The target is a CASTOR ACT domain-containing protein from Williamsia muralis, possibly a single domain of it.

Target sequence: MVVTSLTIEIVPQRIALLDGEFKIEHTSSGVEMHGALDDLMVARSPEGTTRVRRAEPDEGDRWLAFYSGGSAHGLDEPGMTVSIAAPLSASGCPIFVVSTAEADVVLVPSAELDRACAALRSVGHIVSA

Its binding site combines an exposed strand near the N-terminus with two neighbouring helices. The binder is a 63-residue miniprotein.

Starting binder: GYTIENTDPDVITVIVENDNGKTLRVTALKENVKRIGFYEDDDVTFLTILLKDGRANIFVLRK

Folding the sequences together gives this model.
Amino acid sequence: MVVTSLTIEIVPQRIALLDGEFKIEHTSSGVEMHGALDDLMVARSPEGTTRVRRAEPDEGDRWLAFYSGGSAHGLDEPGMTVSIAAPLSASGCPIFVVSTAEADVVLVPSAELDRACAALRSVGHIVSA
Amino acid sequence: GYTIENTDPDVITVIVENDNGKTLRVTALKENVKRIGFYEDDDVTFLTILLKDGRANIFVLRK
């Protein structure tokens, strides 16, 4: 049996599930990637380009996006992203984090929705899903 | 599931038992607790004690 524990300071936030489902794609360096205007994220790194796009109907391995918008906060406010990511990660949800200057977007696999909502609510977030 | 033991008026004790018979006993001063969260599915059980000062204690039992 493994019992683990975590203590974390929480910055309570209002979190909403964005409409629709997403795919996370990676394209290696030197390979052309075509984005779309409705992509949630396109980011370059030394390993290539990551794209978070709307999922097509019937695609597998789809993700849901939790959004912390409407909280309008400065870039120097500590603990905002960790307050969302840590309870999800502790509960065993795989996560993918996309932070913007205005808010955080944290994606979880669609199969994890119930666990994710429970984890976020348990630490004091208000979740509209 | 979980139960709450009320033997001390100043303390809340939460006892968690998962389907494998694993148990966890957590105590906290009642005056410090804002909320208790509990979740269980086929793979995980977790207990969260949210304190009034903004700290959250998350206890996870994996099946």

In the starting model, the binder's strand from Gly54 to Arg62 pairs with the target's backbone from Val2 to Ile10. Adjacent binder strands cover the helical surface, including the target's Ser91, Arg115, Ala118, Ala119 and Val123.

Every structure and outcome here is computed, and none has been confirmed by experiment. Each variant is built on the incumbent, the best design so far, and compared with it. Substitutions always refer to the binder.

How does the variant with G54I and A56W compare with the incumbent in predicted affinity? It falls far short. Both positions lie on the pairing strand, where Gly54 and Ala56 hydrogen-bond through their backbones to the target's Ile10 and Ile8. Ala56 also nestles against the target's Ile10 and Val123. The variant yields no reliable complex, plausibly because two bulky side chains cannot be accommodated where the chains run so close.

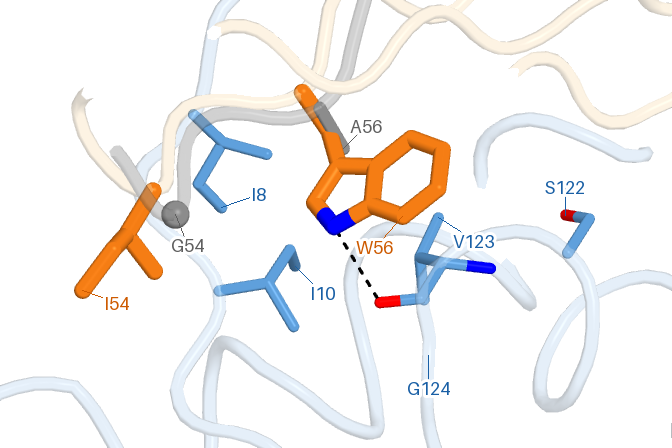
G54I and A56W near the target's Ile8, Ile10 and Val123, with old side chains gray, new ones orange and target residues blue. These views use one predicted model apiece and draw its polar contacts as dashes; a bond that most other predictions lack is treated as absent in the text.

What do F46I and V60I do to predicted affinity? They lower it sharply. In the incumbent, Phe46 spreads its ring over the target's helical Ser91, Ala118 and Ala119, while Val60, on the pairing strand, rests against the target's Ala90. The variant cannot be placed with confidence. Both substitutions remain hydrophobic, which suggests that shape matters as well as greasiness.

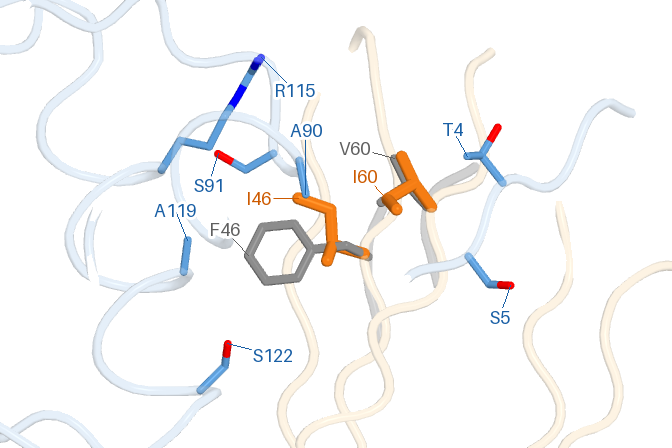
F46I and V60I beside the target's Thr4, Ala90, Ser91 and Ala119.

Would R35M and V44A be worth keeping? No, predicted binding declines steeply. The binder's Arg35 only grazes the target's Arg121 and Gly124, while Val44, on the next strand, leans on the target's Arg115. Alanine may leave that long side chain less supported, but with no dependable model of the variant, the cause stays open.

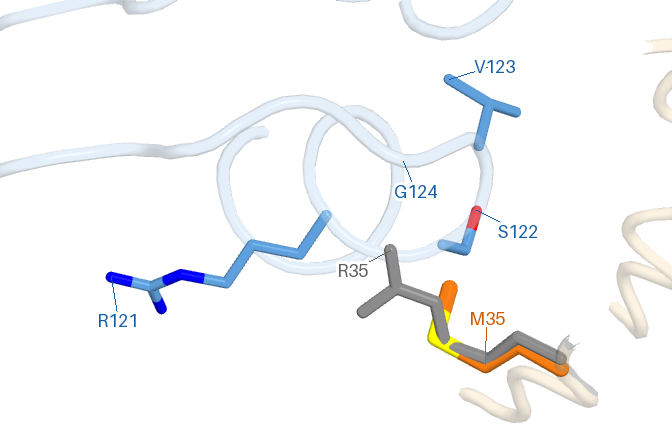
R35M near the target's Arg121, Ser122 and Gly124.

Do F46I and N57H strengthen the binder's modelled hold on the target? No, it gets weaker. On the pairing strand, His57 keeps the hydrogen bond that Asn57 makes to the target's Thr7 and adds packing. Ile46, however, touches only the target's Ser91, giving up Ala118 and Ala119. That loss is the likelier cause, since a broad ring can cover small helical side chains that isoleucine misses.

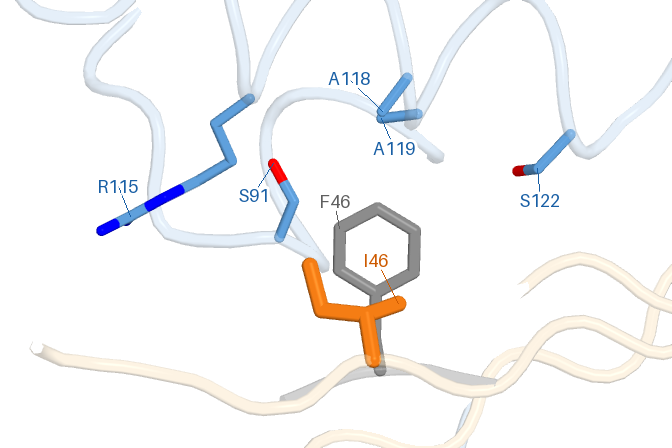
F46I facing the target's Ser91, Ala118 and Ala119.

With V44E and V60Y, is predicted binding stronger or weaker? Much weaker. Glu44 retains the packing on the target's Arg115 and adds a salt bridge, but the binder's Asp43 loses its own bridge to that arginine. Tyr60 keeps its backbone bond to the target's Thr4, yet lies against Ser91 and Gly92 instead of Ala90. One salt bridge merely replaces another, and the ring may be too large for valine's spot.

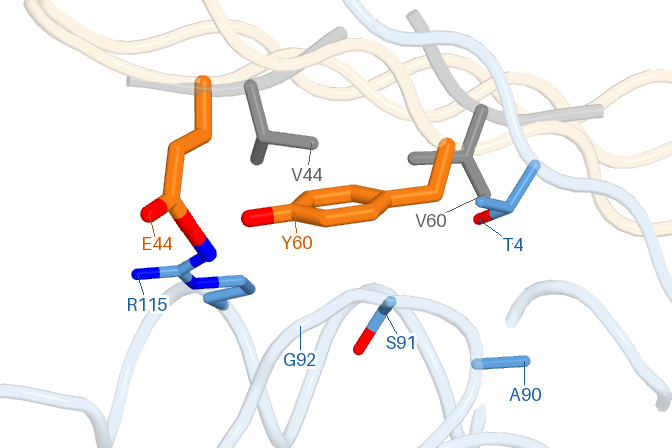
V44E and V60Y with the target's Ala90, Ser91, Gly92 and Arg115.

How does the variant with D43E and R62E measure up in predicted affinity? It matches the incumbent closely, and the incumbent stays. In a binder loop, Glu43 preserves the salt bridge to the target's Arg115, though it comes near the like-charged Glu112. At the end of the pairing strand, Glu62 loses the backbone bond to the target's Val2. That bond may be dispensable, or the two changes may offset each other.

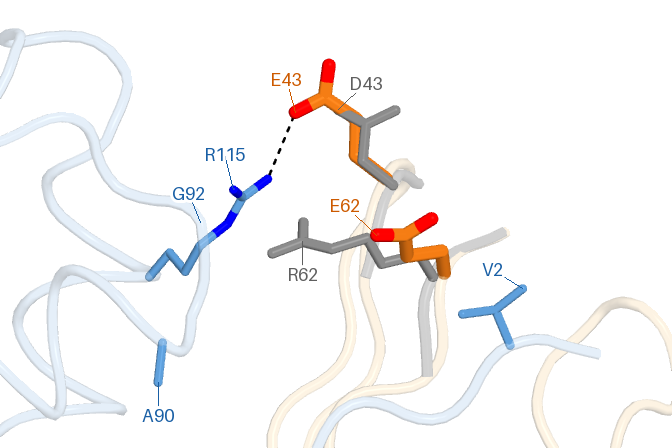
D43E and R62E with the target's Arg115 and Val2.

What effect do R55Y and I58W have on expected affinity? They reduce it greatly. The binder's Arg55 has little contact with the target, but Ile58 bonds to the backbone of the target's Leu6 and fits between Pro87 and Val123. No trustworthy complex emerges. Crowding by tryptophan in this central hydrophobic position is a reasonable guess, though the tyrosine cannot be cleared.

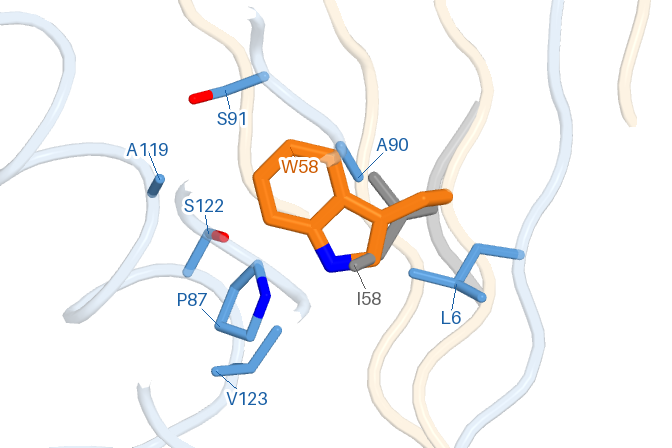
I58W among the target's Leu6, Pro87, Ala90 and Val123.

If L50V and N57Y were adopted, would they help? No, predicted binding drops a long way. In the incumbent, Leu50 reaches from its strand to the target's Val123, and Asn57 hydrogen-bonds to the target's Thr7. Valine might be too short, or tyrosine too cumbersome, but the variant's position is too uncertain to tell.

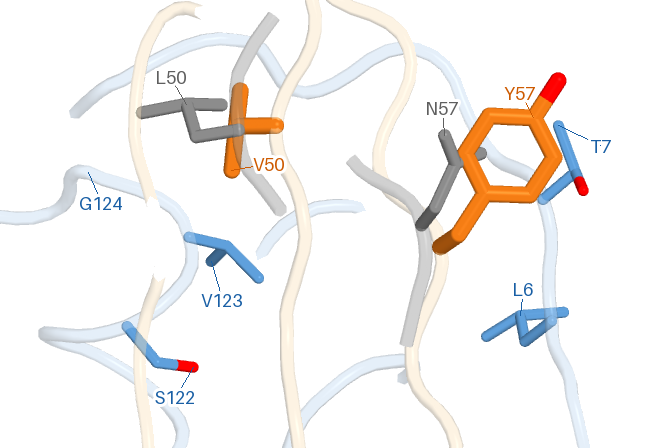
L50V and N57Y near the target's Thr7 and Val123.

Do K22Y and D41E tighten the predicted interaction? No, it becomes far weaker. These strand positions sit at opposite ends of the interface, with Lys22 against the target's Met1 and Asp41 salt-bridged to the target's Arg115. Glutamate keeps the charge and tyrosine could in principle pack on methionine, so the old contacts do not explain why no convincing complex forms.

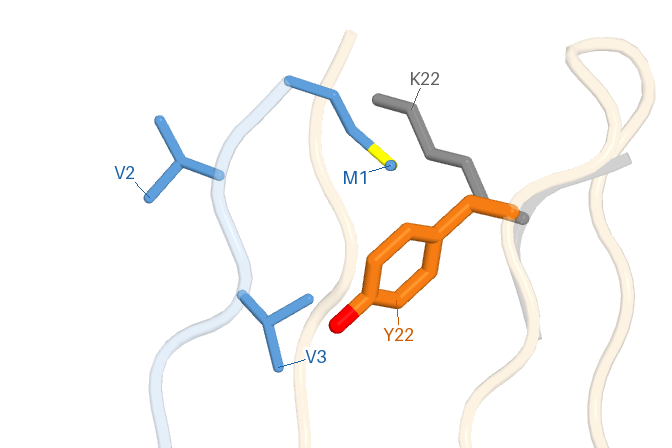
K22Y beside the target's Met1, Val2 and Val3.

Which word suits predicted binding with K22M and I58V, stronger or weaker? Weaker. Met22 keeps the contact with the target's Met1 and adds Val3. Val58 holds its backbone bond to the target's Leu6 but no longer reaches Pro87 or Val123. Although only one methyl group is removed, the lost central packing probably outweighs the gain at the edge.

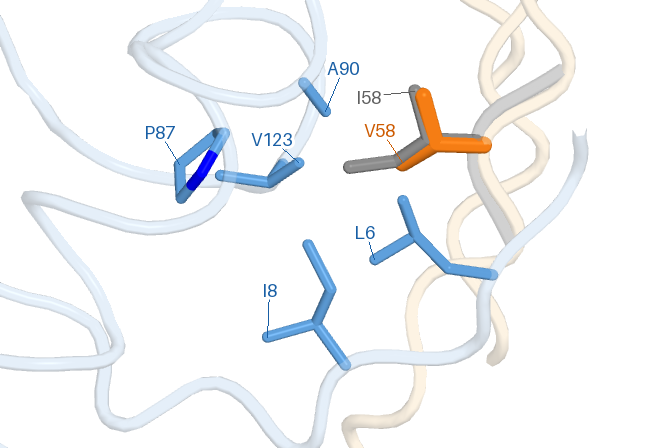
I58V with the target's Leu6, Pro87 and Val123.

Where does the variant with L24F and D43E stand in predicted affinity? It outperforms the incumbent and replaces it, so both substitutions carry forward. On a binder strand facing the target's N-terminus, Leu24 only brushes the target's Val3, whereas Phe24 packs against it. Glu43 again bridges to the target's Arg115 near Glu112, and the binder's Tyr39 gains a hydrogen bond to the Arg115 backbone. Since D43E also appears in the earlier neutral pair, the ring's extra reach is the more tempting explanation, though neither substitution is tested alone.

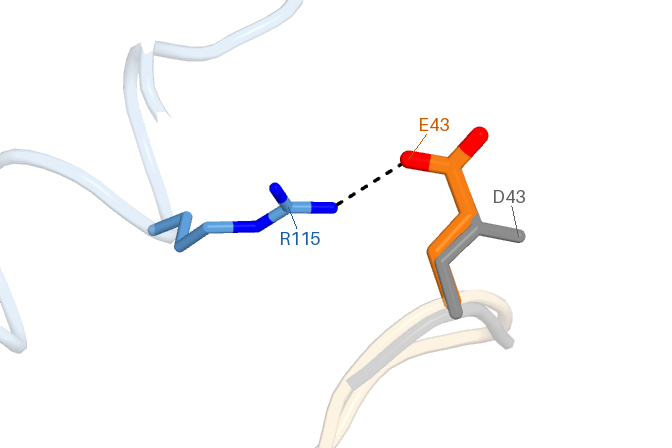
D43E next to the target's Arg115.

What happens to predicted affinity with E43I and A56R? It plunges. Isoleucine cannot replace the salt bridge from Glu43 to the target's Arg115, and arginine brings a long, charged side chain to where Ala56 meets the target's Val123. Either could account for the lack of a credible bound structure.

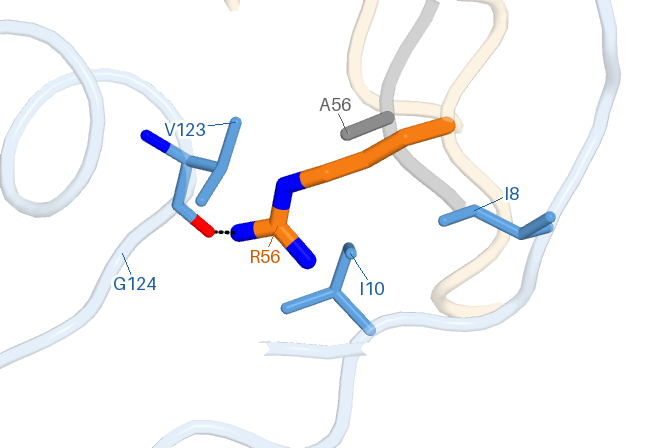
A56R near the target's Ile8, Ile10 and Val123.

Are A56G and V60L worth adopting? No, modelled binding deteriorates badly. Ala56 and Val60 bond to the backbone of the target's Ile8 and Thr4, and the variant has no well-defined placement. Glycine removes the methyl group that touches the target's Val123, while leucine branches farther from the backbone than valine. Both also favor strands less than the residues they replace, which could loosen the pairing.

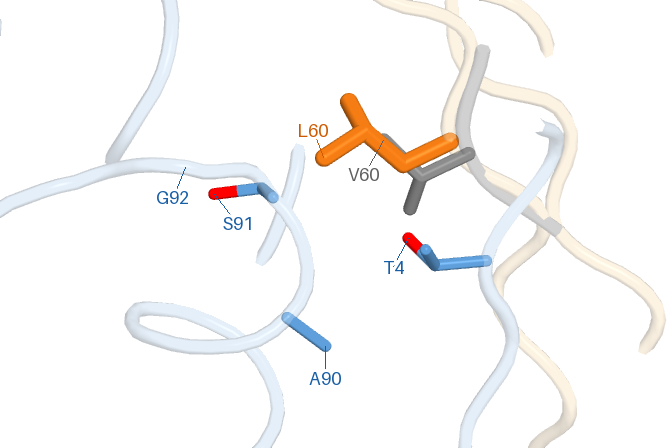
V60L beside the target's Thr4, Ala90 and Ser91.

Do D41T and A56S firm up the predicted grip? No, it is much weaker. Threonine removes the charge that Asp41 offers the target's Arg115, and serine puts a hydroxyl beside the target's hydrophobic Val123. Again the model cannot settle on a complex. Larger, smaller and more polar replacements for Ala56 all fare poorly, hinting at a preference for alanine, although each comes with a second substitution.

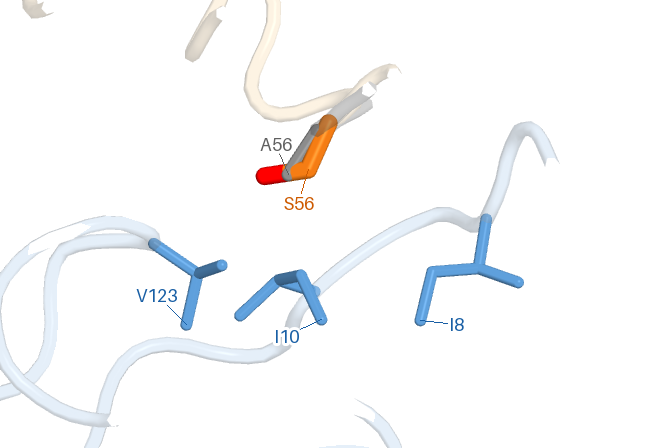
A56S near the target's Ile8, Ile10 and Val123.

Is binding expected to be stronger or weaker with K22E and F59H? Stronger, and this variant becomes the incumbent. On the pairing strand, Phe59 simply rests on the target's Ser5, whereas His59 hydrogen-bonds to it, arguably a better match for a small polar residue. Glu22 packs on the target's Met1, which Lys22 hardly touches in the previous incumbent. The binder's Leu61 also gains contact with the target's Val3, while Tyr39 loses its backbone bond and Asn57 and Ile58 shed some packing. The credit belongs to the pair.

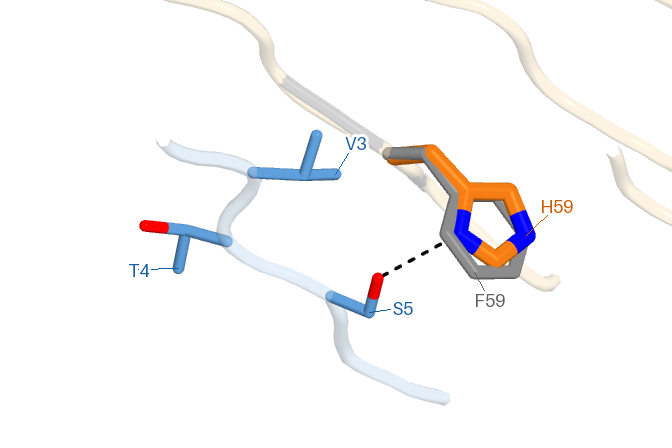
F59H with the target's Val3, Thr4 and Ser5.

How does the variant with Y39M and V60I compare in predicted affinity? It falls well below the incumbent. Met39 still touches the target's Arg115 and Ala118 but loses the contact Tyr39 has with Asp114. Ile60 gains packing on the target's Thr4 and Ala90, while the binder's Val44 and Phe46 lose contact with Arg115 and Ala118, respectively. The larger residue at 60 may shift the binder across the helices, or the missing tyrosine ring may be responsible.

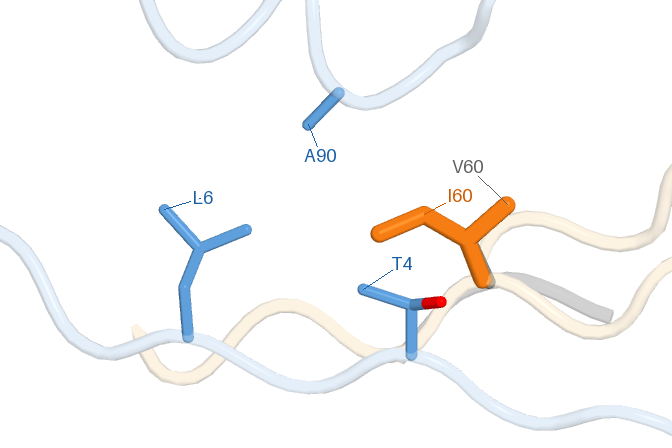
V60I among the target's Thr4, Leu6 and Ala90.

What do N57E and V60T do to predicted affinity? They raise it, and both are kept. Glu57 trades the hydrogen bond to the target's Thr7 for packing. Thr60 retains the backbone bond to the target's Thr4 and adds a hydrogen bond to the backbone of Ala90, and the binder's Ile58 regains contact with that alanine. Threonine offers a hydroxyl within roughly valine's shape, which may explain the contrast with the bulkier replacements, though Glu57 could contribute too.

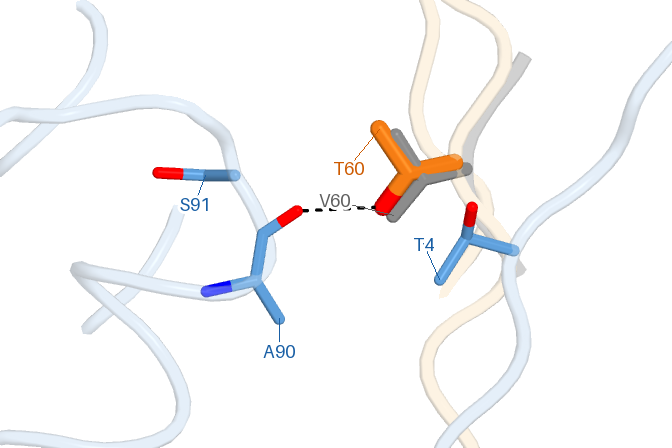
V60T with the target's Thr4, Ala90 and Ser91.

This variant is the best overall. It carries K22E, L24F, D43E, N57E, F59H and V60T, and is predicted to bind far better than the starting design, with a confidently modelled interface.

Final binder: GYTIENTDPDVITVIVENDNGETFRVTALKENVKRIGFYEDDEVTFLTILLKDGRAEIHTLRK

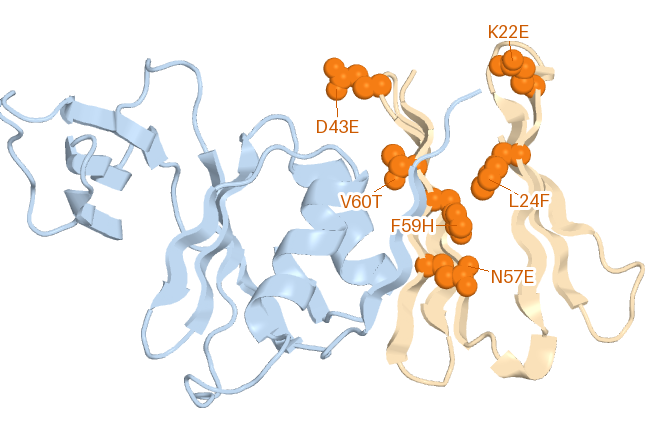
The whole final complex, with the target pale blue, the binder pale orange and the side chains that differ from the start as orange spheres.

The predictions favor a binder that pairs a strand with the target's backbone at Thr4, Leu6, Ile8 and Ile10, using closely sized side chains. These are Gly54 and Ala56 where the chains draw near, Ile58 to reach the target's Pro87 and Val123, and Thr60 to bond to its Ala90. His59 and Glu57 face the target's polar Ser5 and Thr7, while Phe24 and Leu61 cover its hydrophobic Val3.

Over the helices, the favored design lays the rings of Tyr39 and Phe46 against the target's Ala118 and its neighbours, with Thr48 bonding to the target's Ser122 and Leu50 touching its Val123. Acidic residues at binder positions 41 and 43 engage the target's Arg115, supported by Val44.

Because the substitutions come in pairs, the cautions are inferences. The predictions discourage replacing Ala56, enlarging or shortening Ile58, going beyond valine's size at 60, giving up the rings at 39 and 46, and removing the acids around the target's Arg115.